# Mutating a nanobody against a DUF2624 protein

The target is a DUF2624 domain-containing protein from the Terrabacteria group.

Target sequence: MFQLIKNYVSKMKIEDVRKFALKNGIELSDSELDFVYRFVKKNYEALYANPNIDLSKYKNHFSEENYQKIMKLVTEYKAKYLGM

Starting nanobody, numbered sequentially rather than by an antibody scheme: QVQLQESGGGLVQAGGSLRLSCAVSGITVSKAGLYWYRQAPGKQRELVAIILPGLPPMYADSAKGRFTISRDNTKNTVYLQMDNLKPEDTAVYYCNARAGGVSYWGQGTQVTVSS

In silico complex, binder last:
Amino acid sequence: MFQLIKNYVSKMKIEDVRKFALKNGIELSDSELDFVYRFVKKNYEALYANPNIDLSKYKNHFSEENYQKIMKLVTEYKAKYLGM
Amino acid sequence: QVQLQESGGGLVQAGGSLRLSCAVSGITVSKAGLYWYRQAPGKQRELVAIILPGLPPMYADSAKGRFTISRDNTKNTVYLQMDNLKPEDTAVYYCNARAGGVSYWGQGTQVTVSS
């Protein structure tokens, strides 16, 4: 799992993040998009190693609506497809 | 009842190709996480390829550029196209699906690549 995620993230483009968010009903502002892209690039290993990592300290980078949608998406997607 | 059944394995010469199929019943492949694993004798089972809903296929380094995972939603079937096969690709290949937090496995199909 981790090796495949690493390979994907290494080639992930900023537009890939926008497309995935839109498919899930999340319209990111340009600043939110840049934050998510950079955060995933930097932190995907830590996110994989600790799926319960506290992300609430990053809440101020998002509108309240988008923060709640993102947290719901992450939680549900991990539970449905990743066994987390 | 959910069932996964792999087919298409066999003996092939190095440099050859095989297409593995995984027929799925009881769940819809378009709404599942879909995985191919392999296990060589005396080795741990390793993940080869993934399709997750909303994301493009992802590959292990050993498979990248040679293997292609795909699905046919009308036949409810998952495929692994394996090209330029090498003796180190010899393994039992397993189809796996995850839906609603539950994991389902096929029985596996043997792939043997001779030099």

All structures and binding changes here come from computational predictions for each variant, not from measurements.

## The loops around the target's C-terminal end

Trial 1 is G54P+G101A. Binder Gly54 in CDR2 grazes target Phe20 and Lys23, while Gly101 in CDR3 brushes target Ala79 and Lys80. This variant will presumably bind far more weakly than the starting design, which remains the incumbent. No reliable complex emerges. Either loop might need glycine's backbone freedom, but the pair doesn't reveal which.

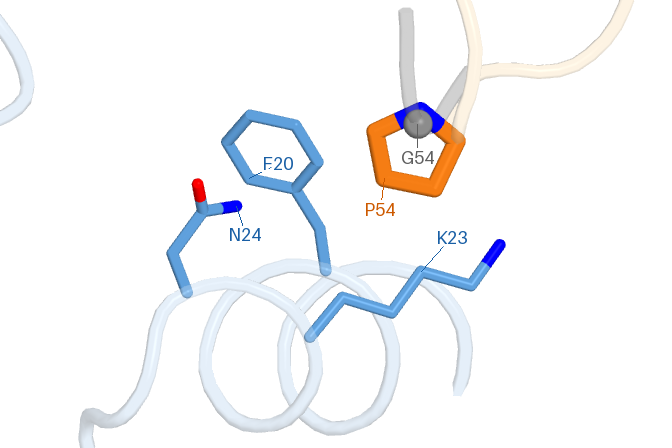
G54P overlaid on the earlier pose near target Phe20, Lys23 and Asn24, with the old side chain gray, the new one orange and target residues blue. Throughout, dashed lines are the polar contacts of just the one model drawn; some don't hold up in repeat predictions, and the text doesn't count them.

Trial 2, G33Y+G101S, replaces Gly33 in CDR1, just within reach of target Tyr81, along with the same CDR3 glycine. If I had to sum up the prediction, it'd be "much worse". The binder again has no trustworthy placement. Gly101 is the common factor, though a bulky ring at 33 could be disruptive by itself.

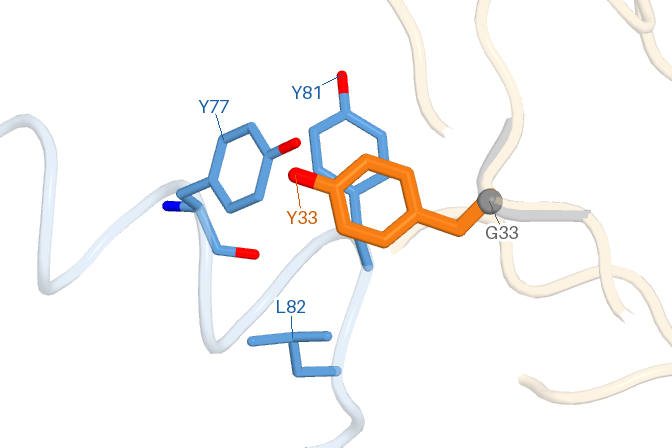
G33Y overlaid on the earlier pose, with target Tyr77, Tyr81 and Leu82.

Trial 3 tests A99S, at a CDR3 alanine that only skims target Lys80. When it is introduced, predicted binding is essentially unchanged, so the incumbent stays. Serine makes the same glancing contact, and its hydroxyl apparently finds nothing useful to do.

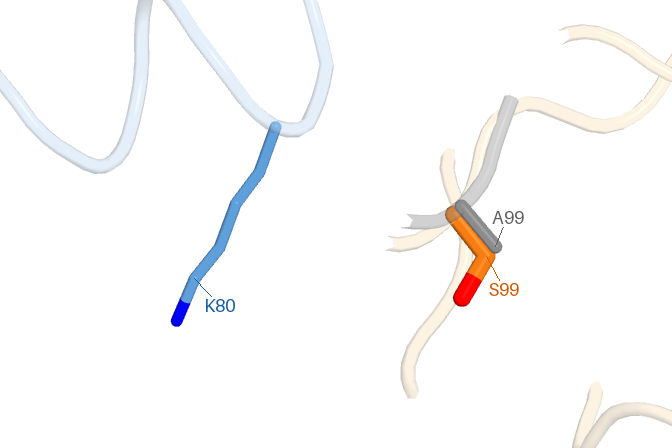
A99S beside target Lys80.

Trial 4 moves one residue along with G100E, where the glycine also makes little contact with target Lys80. Here modelled binding improves, and the variant becomes the incumbent. Glu100 lies against that lysine, and binder Arg98 gains contact with target Leu82 and Gly83. An acid beside a lysine suggests charge attraction, but no salt bridge appears, so the added contact surface may be explanation enough.

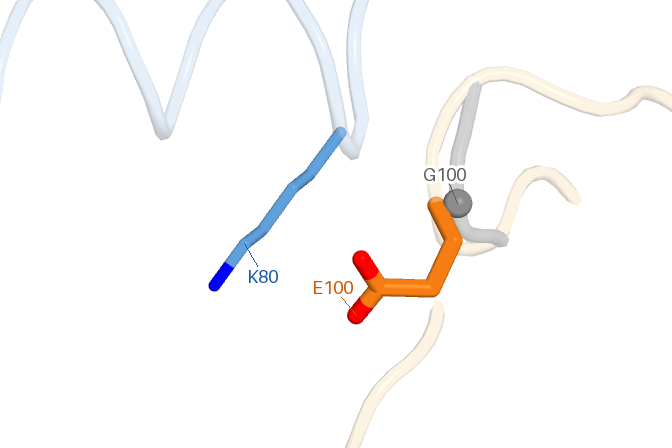
G100E beside target Lys80.

Trial 5, L52F, enlarges a CDR2 leucine resting against target Tyr77 and Leu82. Predicted affinity goes down. Phe52 keeps Leu82 but trades Tyr77 for Tyr81. Elsewhere, binder Met58 reaches target Ile5 and Glu100 forms a salt bridge with target Lys80, without making up the loss. The rigid ring probably fits this hydrophobic patch less well than leucine does.

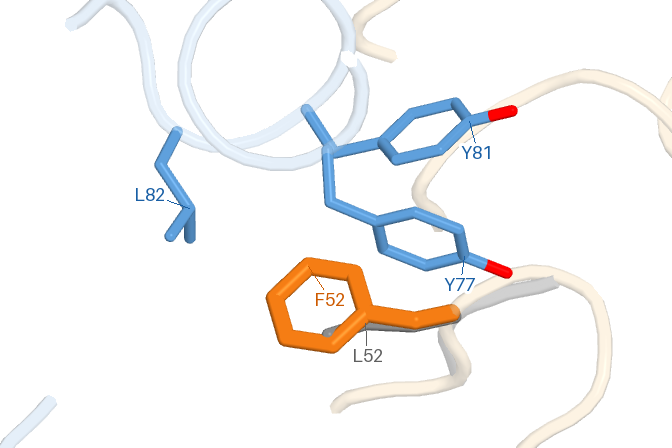
L52F among target Tyr77, Tyr81 and Leu82.

Trial 6 combines A32Y+A99H, at alanines on the fringes of target Tyr81 and Lys80, respectively. The variant is expected to bind far more weakly than the incumbent. The model can't settle on a bound arrangement. Crowding from one ring or both is plausible, although there are no dependable contacts to confirm it.

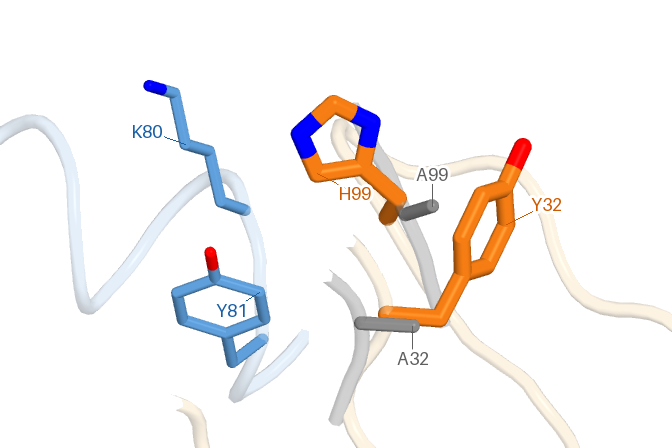
A99H and A32Y with target Lys80 and Tyr81.

Trial 7 is K31I, at a CDR1 lysine in marginal contact with target Tyr81. In a word, the prediction is "worse". The backbone of Ile31 gains a hydrogen bond to Tyr81, so the contacts don't explain the decline.

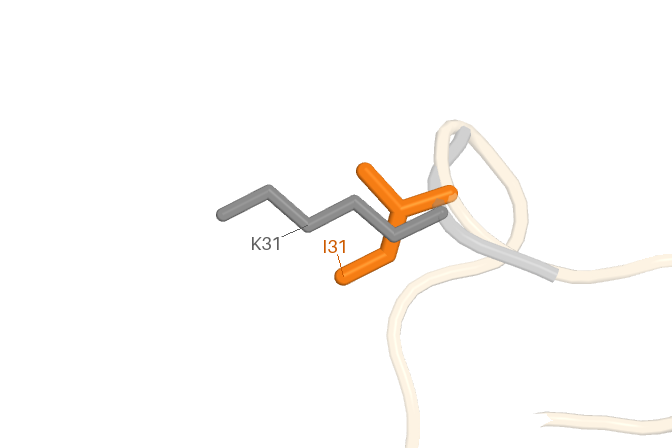
K31I, with no target residue close enough to be drawn.

Trial 8, E100Q, removes the charge from the glutamate lying along target Lys80. With glutamine in place, computed binding stays about the same, and Glu100 is retained. Gln100 leans on the same lysine, while the backbone of binder Gly54 picks up a hydrogen bond to target Lys23. I infer that reaching Lys80 matters more than carrying a negative charge.

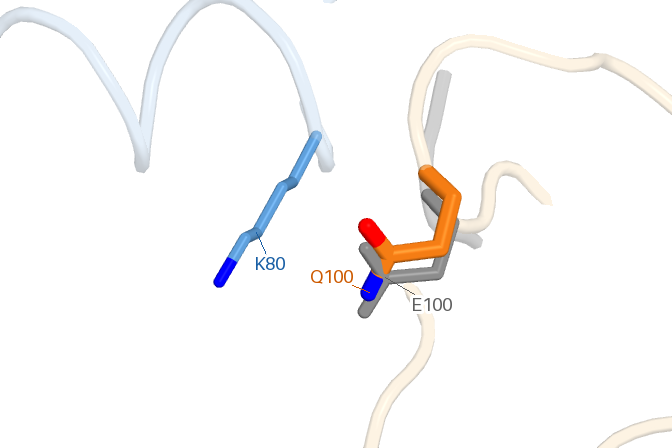
E100Q against target Lys80.

## CDR2 and the target's N-terminal helix

Trial 9 makes P56Y, at a CDR2 proline sitting against target Tyr8. Relative to the incumbent, predicted binding improves, and this design takes over. Tyr56 spreads across target Tyr8, Lys11, Met12 and Asp16, and hydrogen bonds to the backbone of Tyr8 and Met12. Binder Leu55 now meets target Tyr8 and Tyr77. Binder Lys64 exchanges an unfavorable approach to target Lys11 for a hydrogen bond to Asn7, though binder Tyr35 loses contact with target Met1. Tyrosine likely suits this spot because its ring covers surface while its hydroxyl can engage exposed backbone.

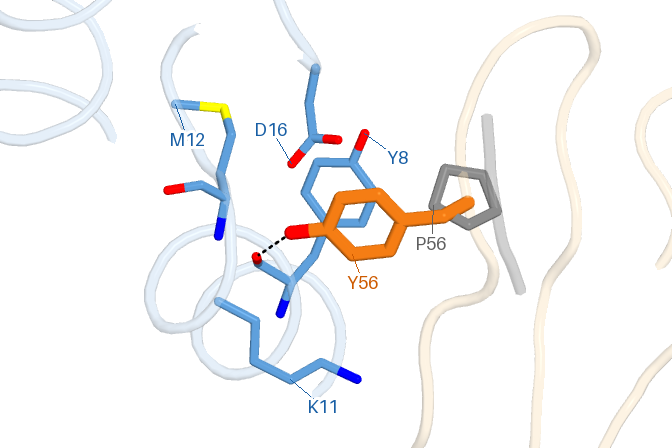
P56Y with target Tyr8, Lys11, Met12 and Asp16.

Trial 10, L52P+Y56N, replaces that tyrosine together with the leucine touching target Tyr77 and Leu82. Predicted affinity falls steeply, and no credible docking remains. Both mutations remove hydrophobic surface, and proline also constrains the backbone, so this trial alone can't divide the blame.

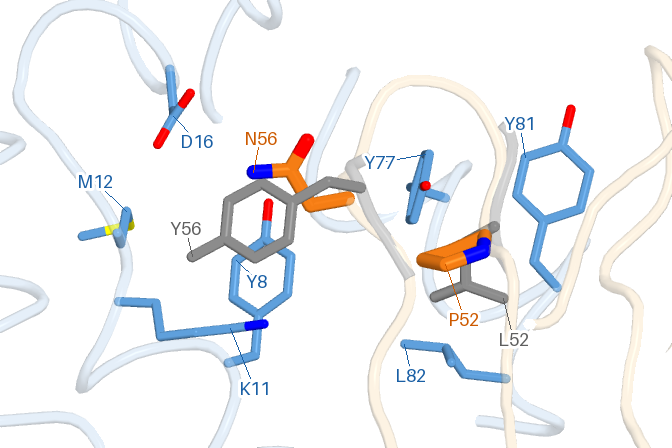
Y56N and L52P overlaid on the earlier pose, with target Tyr8, Met12, Tyr77 and Leu82 among the residues shown.

Trial 11 is Y59S, at a CDR2 residue whose backbone hydrogen bonds to target Asn7. This variant will presumably bind much more weakly than the incumbent. Ser59 only grazes target Leu4 and Asn7, and the bond is gone. Binder Ala60 loses target Leu4, Asp61 loses its backbone bond to target Gln3, and Leu55 leaves target Tyr77. Serine has the same backbone atoms, so the ring probably served to hold this stretch of the binder in position.

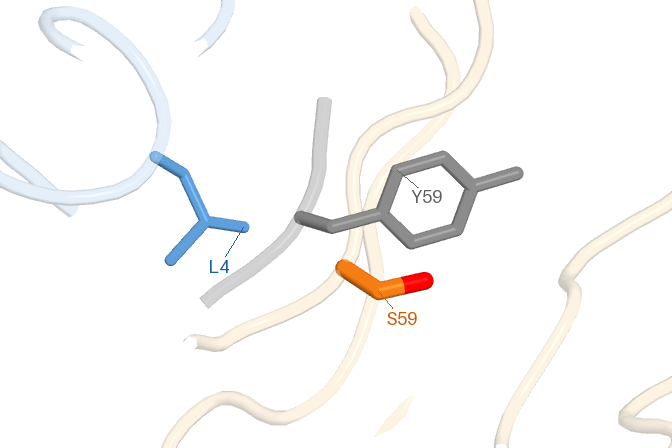
Y59S near target Leu4.

Trial 12, Y35S, shortens the CDR1 tyrosine that hydrogen bonds to the backbone of target Tyr81. My short summary of the prediction is "far worse". Ser35 makes no lasting contact. Binder Ile50, Leu55 and Tyr59 also lose their interactions with target Leu4, Tyr77 and Asn7, respectively. Binder Lys64 again approaches the like charge of target Lys11, and a new bond from the Tyr56 backbone to target Tyr8 doesn't compensate. Serine's hydroxyl seems to lack the reach to anchor the interface.

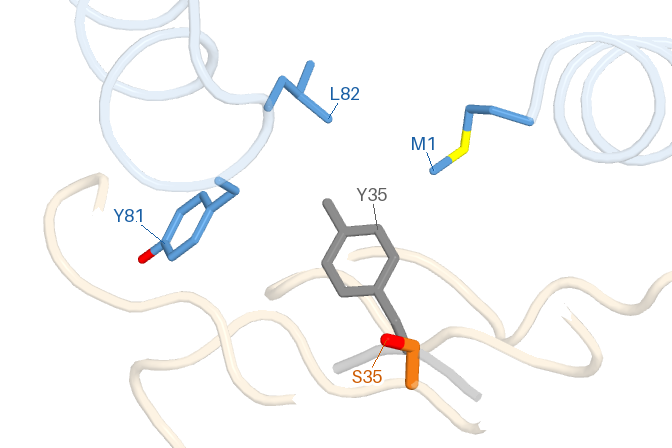
Y35S with target Met1, Tyr81 and Leu82.

Trial 13 tries I50L, where the CDR2 isoleucine nestles against target Met1 and Leu4. When it enters the incumbent, modelled binding weakens. Leu50 keeps both partners, but binder Leu52, Leu55 and Arg98 lose target Leu82, Tyr77 and Gly83, respectively. Moving the side chain's branch point may shift how the two proteins sit together.

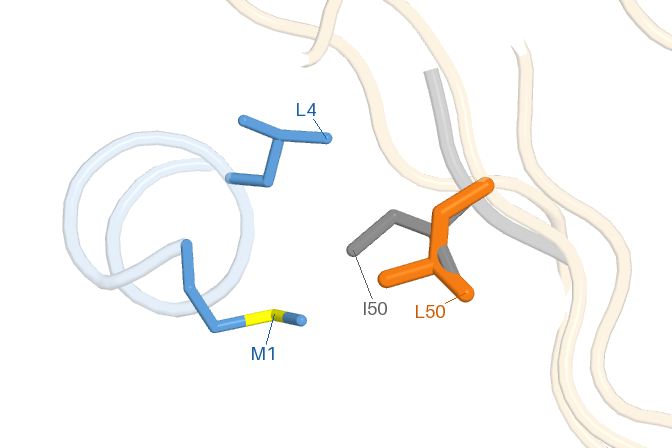
I50L against target Met1 and Leu4.

Trial 14 pairs G54D+Y56G. Gly54 is at the edge of target Phe20 and Lys23, while Tyr56 covers target Tyr8, Lys11, Met12 and Asp16. Computed binding holds roughly level, and the incumbent is kept. Gly56 retains only a faint contact with Tyr8, which binder Leu55 also loses, but Asp54 now presses against Phe20 and Lys23. That gain may offset the missing ring, or glycine may let the loop adjust. Neither mutation is tested alone.

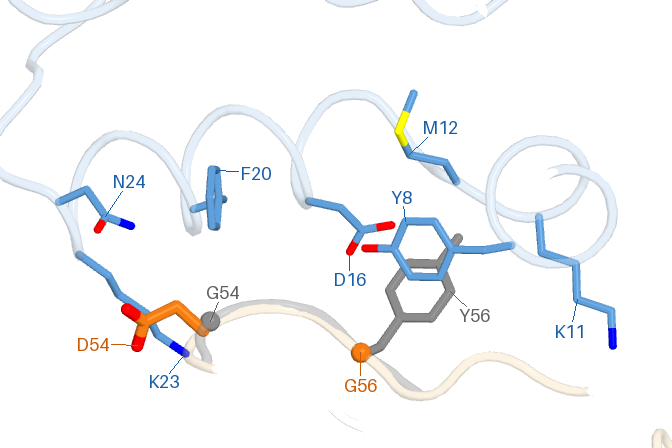
Y56G and G54D, with target Tyr8, Met12, Phe20 and Lys23 among the residues shown.

## The surface around target Tyr77 and Tyr81

Trial 15 is L34M+R98M. Leu34 in CDR1 has no persistent target contact, whereas Arg98 in CDR3 lies along target Lys80, Tyr81, Leu82 and Gly83. Predicted affinity goes up, and both mutations join the incumbent. Met34 stays off the target, and Met98 keeps only Tyr81 and Gly83, so extra contact isn't the reason. Removing a positive charge near Lys80 may help, as might altered packing inside the binder at 34, but the two effects can't be separated.

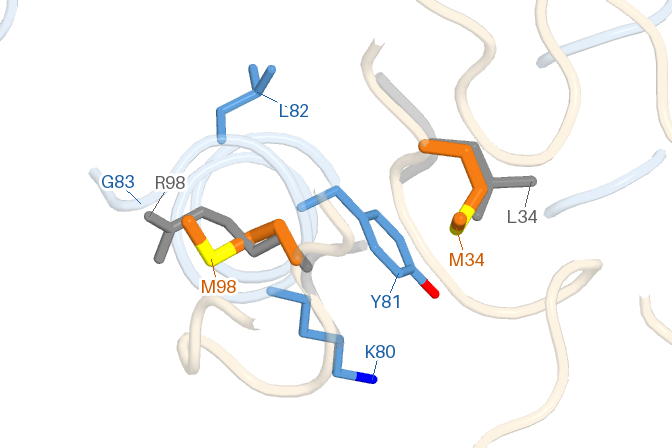
R98M and L34M with target Lys80, Tyr81, Leu82 and Gly83.

Trial 16 tests L52P by itself, with the leucine still against target Tyr77 and Leu82. The variant is expected to bind far more weakly than the incumbent, and it yields no convincing complex. This mutation could therefore account for trial 10 without Y56N. Proline probably both shortens the hydrophobic contact and distorts CDR2.

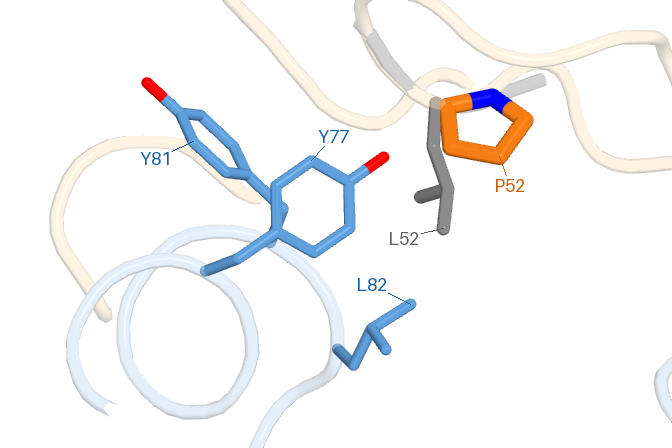
L52P with target Tyr77, Tyr81 and Leu82.

Trial 17, Y56P, restores the original proline. In the incumbent, Tyr56 touches target Tyr8 and Asp16 and bonds to the backbone of Tyr8 and Met12. The one-word prediction is "worse". Pro56 reaches only Tyr8, and binder Leu55 loses that residue. This mirrors trial 9 and supports the value of tyrosine's reach, at least when position 54 is glycine.

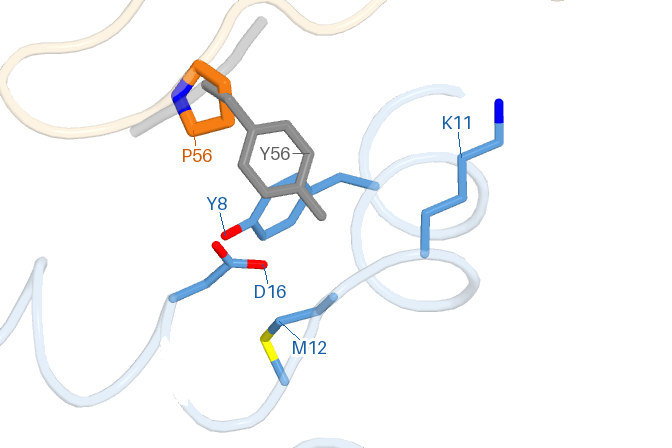
Y56P with target Tyr8, Lys11, Met12 and Asp16.

Trial 18 combines L55F+A99E. Binder Leu55 sits among target Tyr8, Phe20 and Tyr77, and Ala99 skims target Lys80. With both mutations introduced, predicted binding is greatly weakened. Phe55 keeps Tyr8 and Phe20 but loses Tyr77, and Glu99 hardly engages Lys80. New hydrogen bonds involving backbone atoms link binder Lys31, Tyr56 and Gly101 to target Tyr81, Lys11 and Ala79, respectively, without rescuing it. Phenylalanine may be too bulky for this aromatic cluster, though the glutamate could also be responsible.

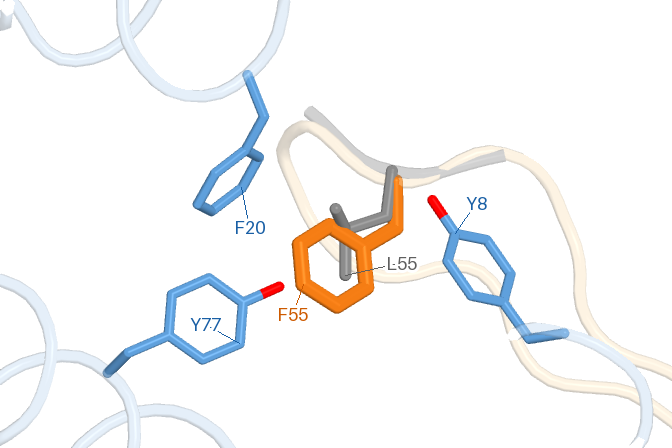
L55F among target Tyr8, Phe20 and Tyr77.

Trial 19 is L55Q+G101E, changing the same leucine and a glycine that now shares a backbone hydrogen bond with target Lys80. Modelled binding deteriorates sharply, with no dependable pose to inspect. A polar amide probably suits the aromatic cluster poorly, and a side chain at 101 may disturb the close backbone approach. Either could be enough.

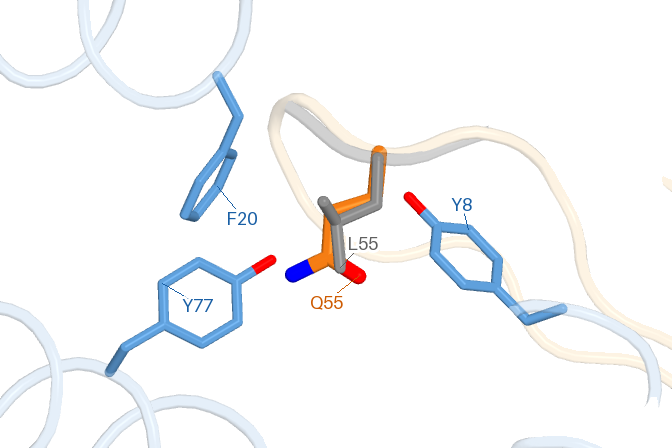
L55Q overlaid on the earlier pose, with target Tyr8, Phe20 and Tyr77.

## What this target wants

The best design is the incumbent from trial 15, carrying L34M+P56Y+R98M+G100E. It has a confidently modelled interface and is predicted to bind far better than the start.

Final sequence: QVQLQESGGGLVQAGGSLRLSCAVSGITVSKAGMYWYRQAPGKQRELVAIILPGLYPMYADSAKGRFTISRDNTKNTVYLQMDNLKPEDTAVYYCNAMAEGVSYWGQGTQVTVSS

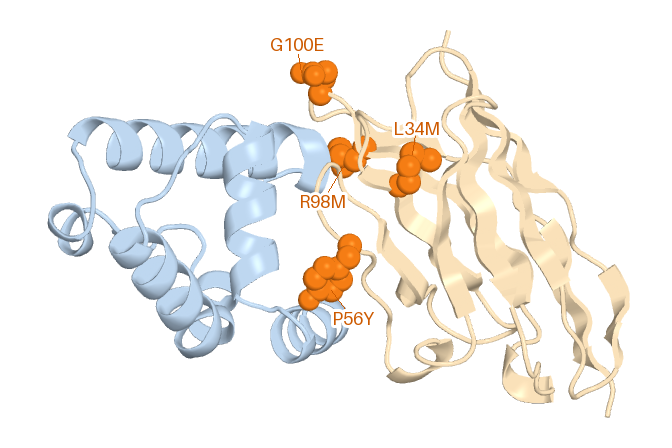
The final complex, with the target pale blue, the binder pale orange and side chains that differ from the start as orange spheres.

The predictions favor a well-fitted aliphatic center in CDR2. That means binder Ile50 against target Met1 and Leu4, Leu52 against Tyr77 and Leu82, and probably Leu55 among Tyr8, Phe20 and Tyr77. Binder Leu47, Pro53, Met58, Ala60 and Asp61 also contribute contacts, but they are never varied.

They also favor tyrosines around that center: binder Tyr35 to reach the backbone of target Tyr81, Tyr59 to keep its own backbone against target Asn7, and Tyr56 to engage target Tyr8 and Met12. The G54D+Y56G pair is a comparable alternative to that last arrangement. In CDR3, position 100 does well with a side chain long enough to lie along target Lys80, either glutamate or glutamine. Met98 is favored as a pair with Met34.

The changes to avoid, on these predictions, are proline or phenylalanine at binder position 52, leucine at 50, isoleucine at 31, proline at 56, and serine at 35 or 59. I would also keep Gly101 and leave 32, 33 and 99 small, although that evidence comes from double mutants. An added hydrogen bond or salt bridge is no guarantee of better predicted binding, especially when the central hydrophobic contacts slip.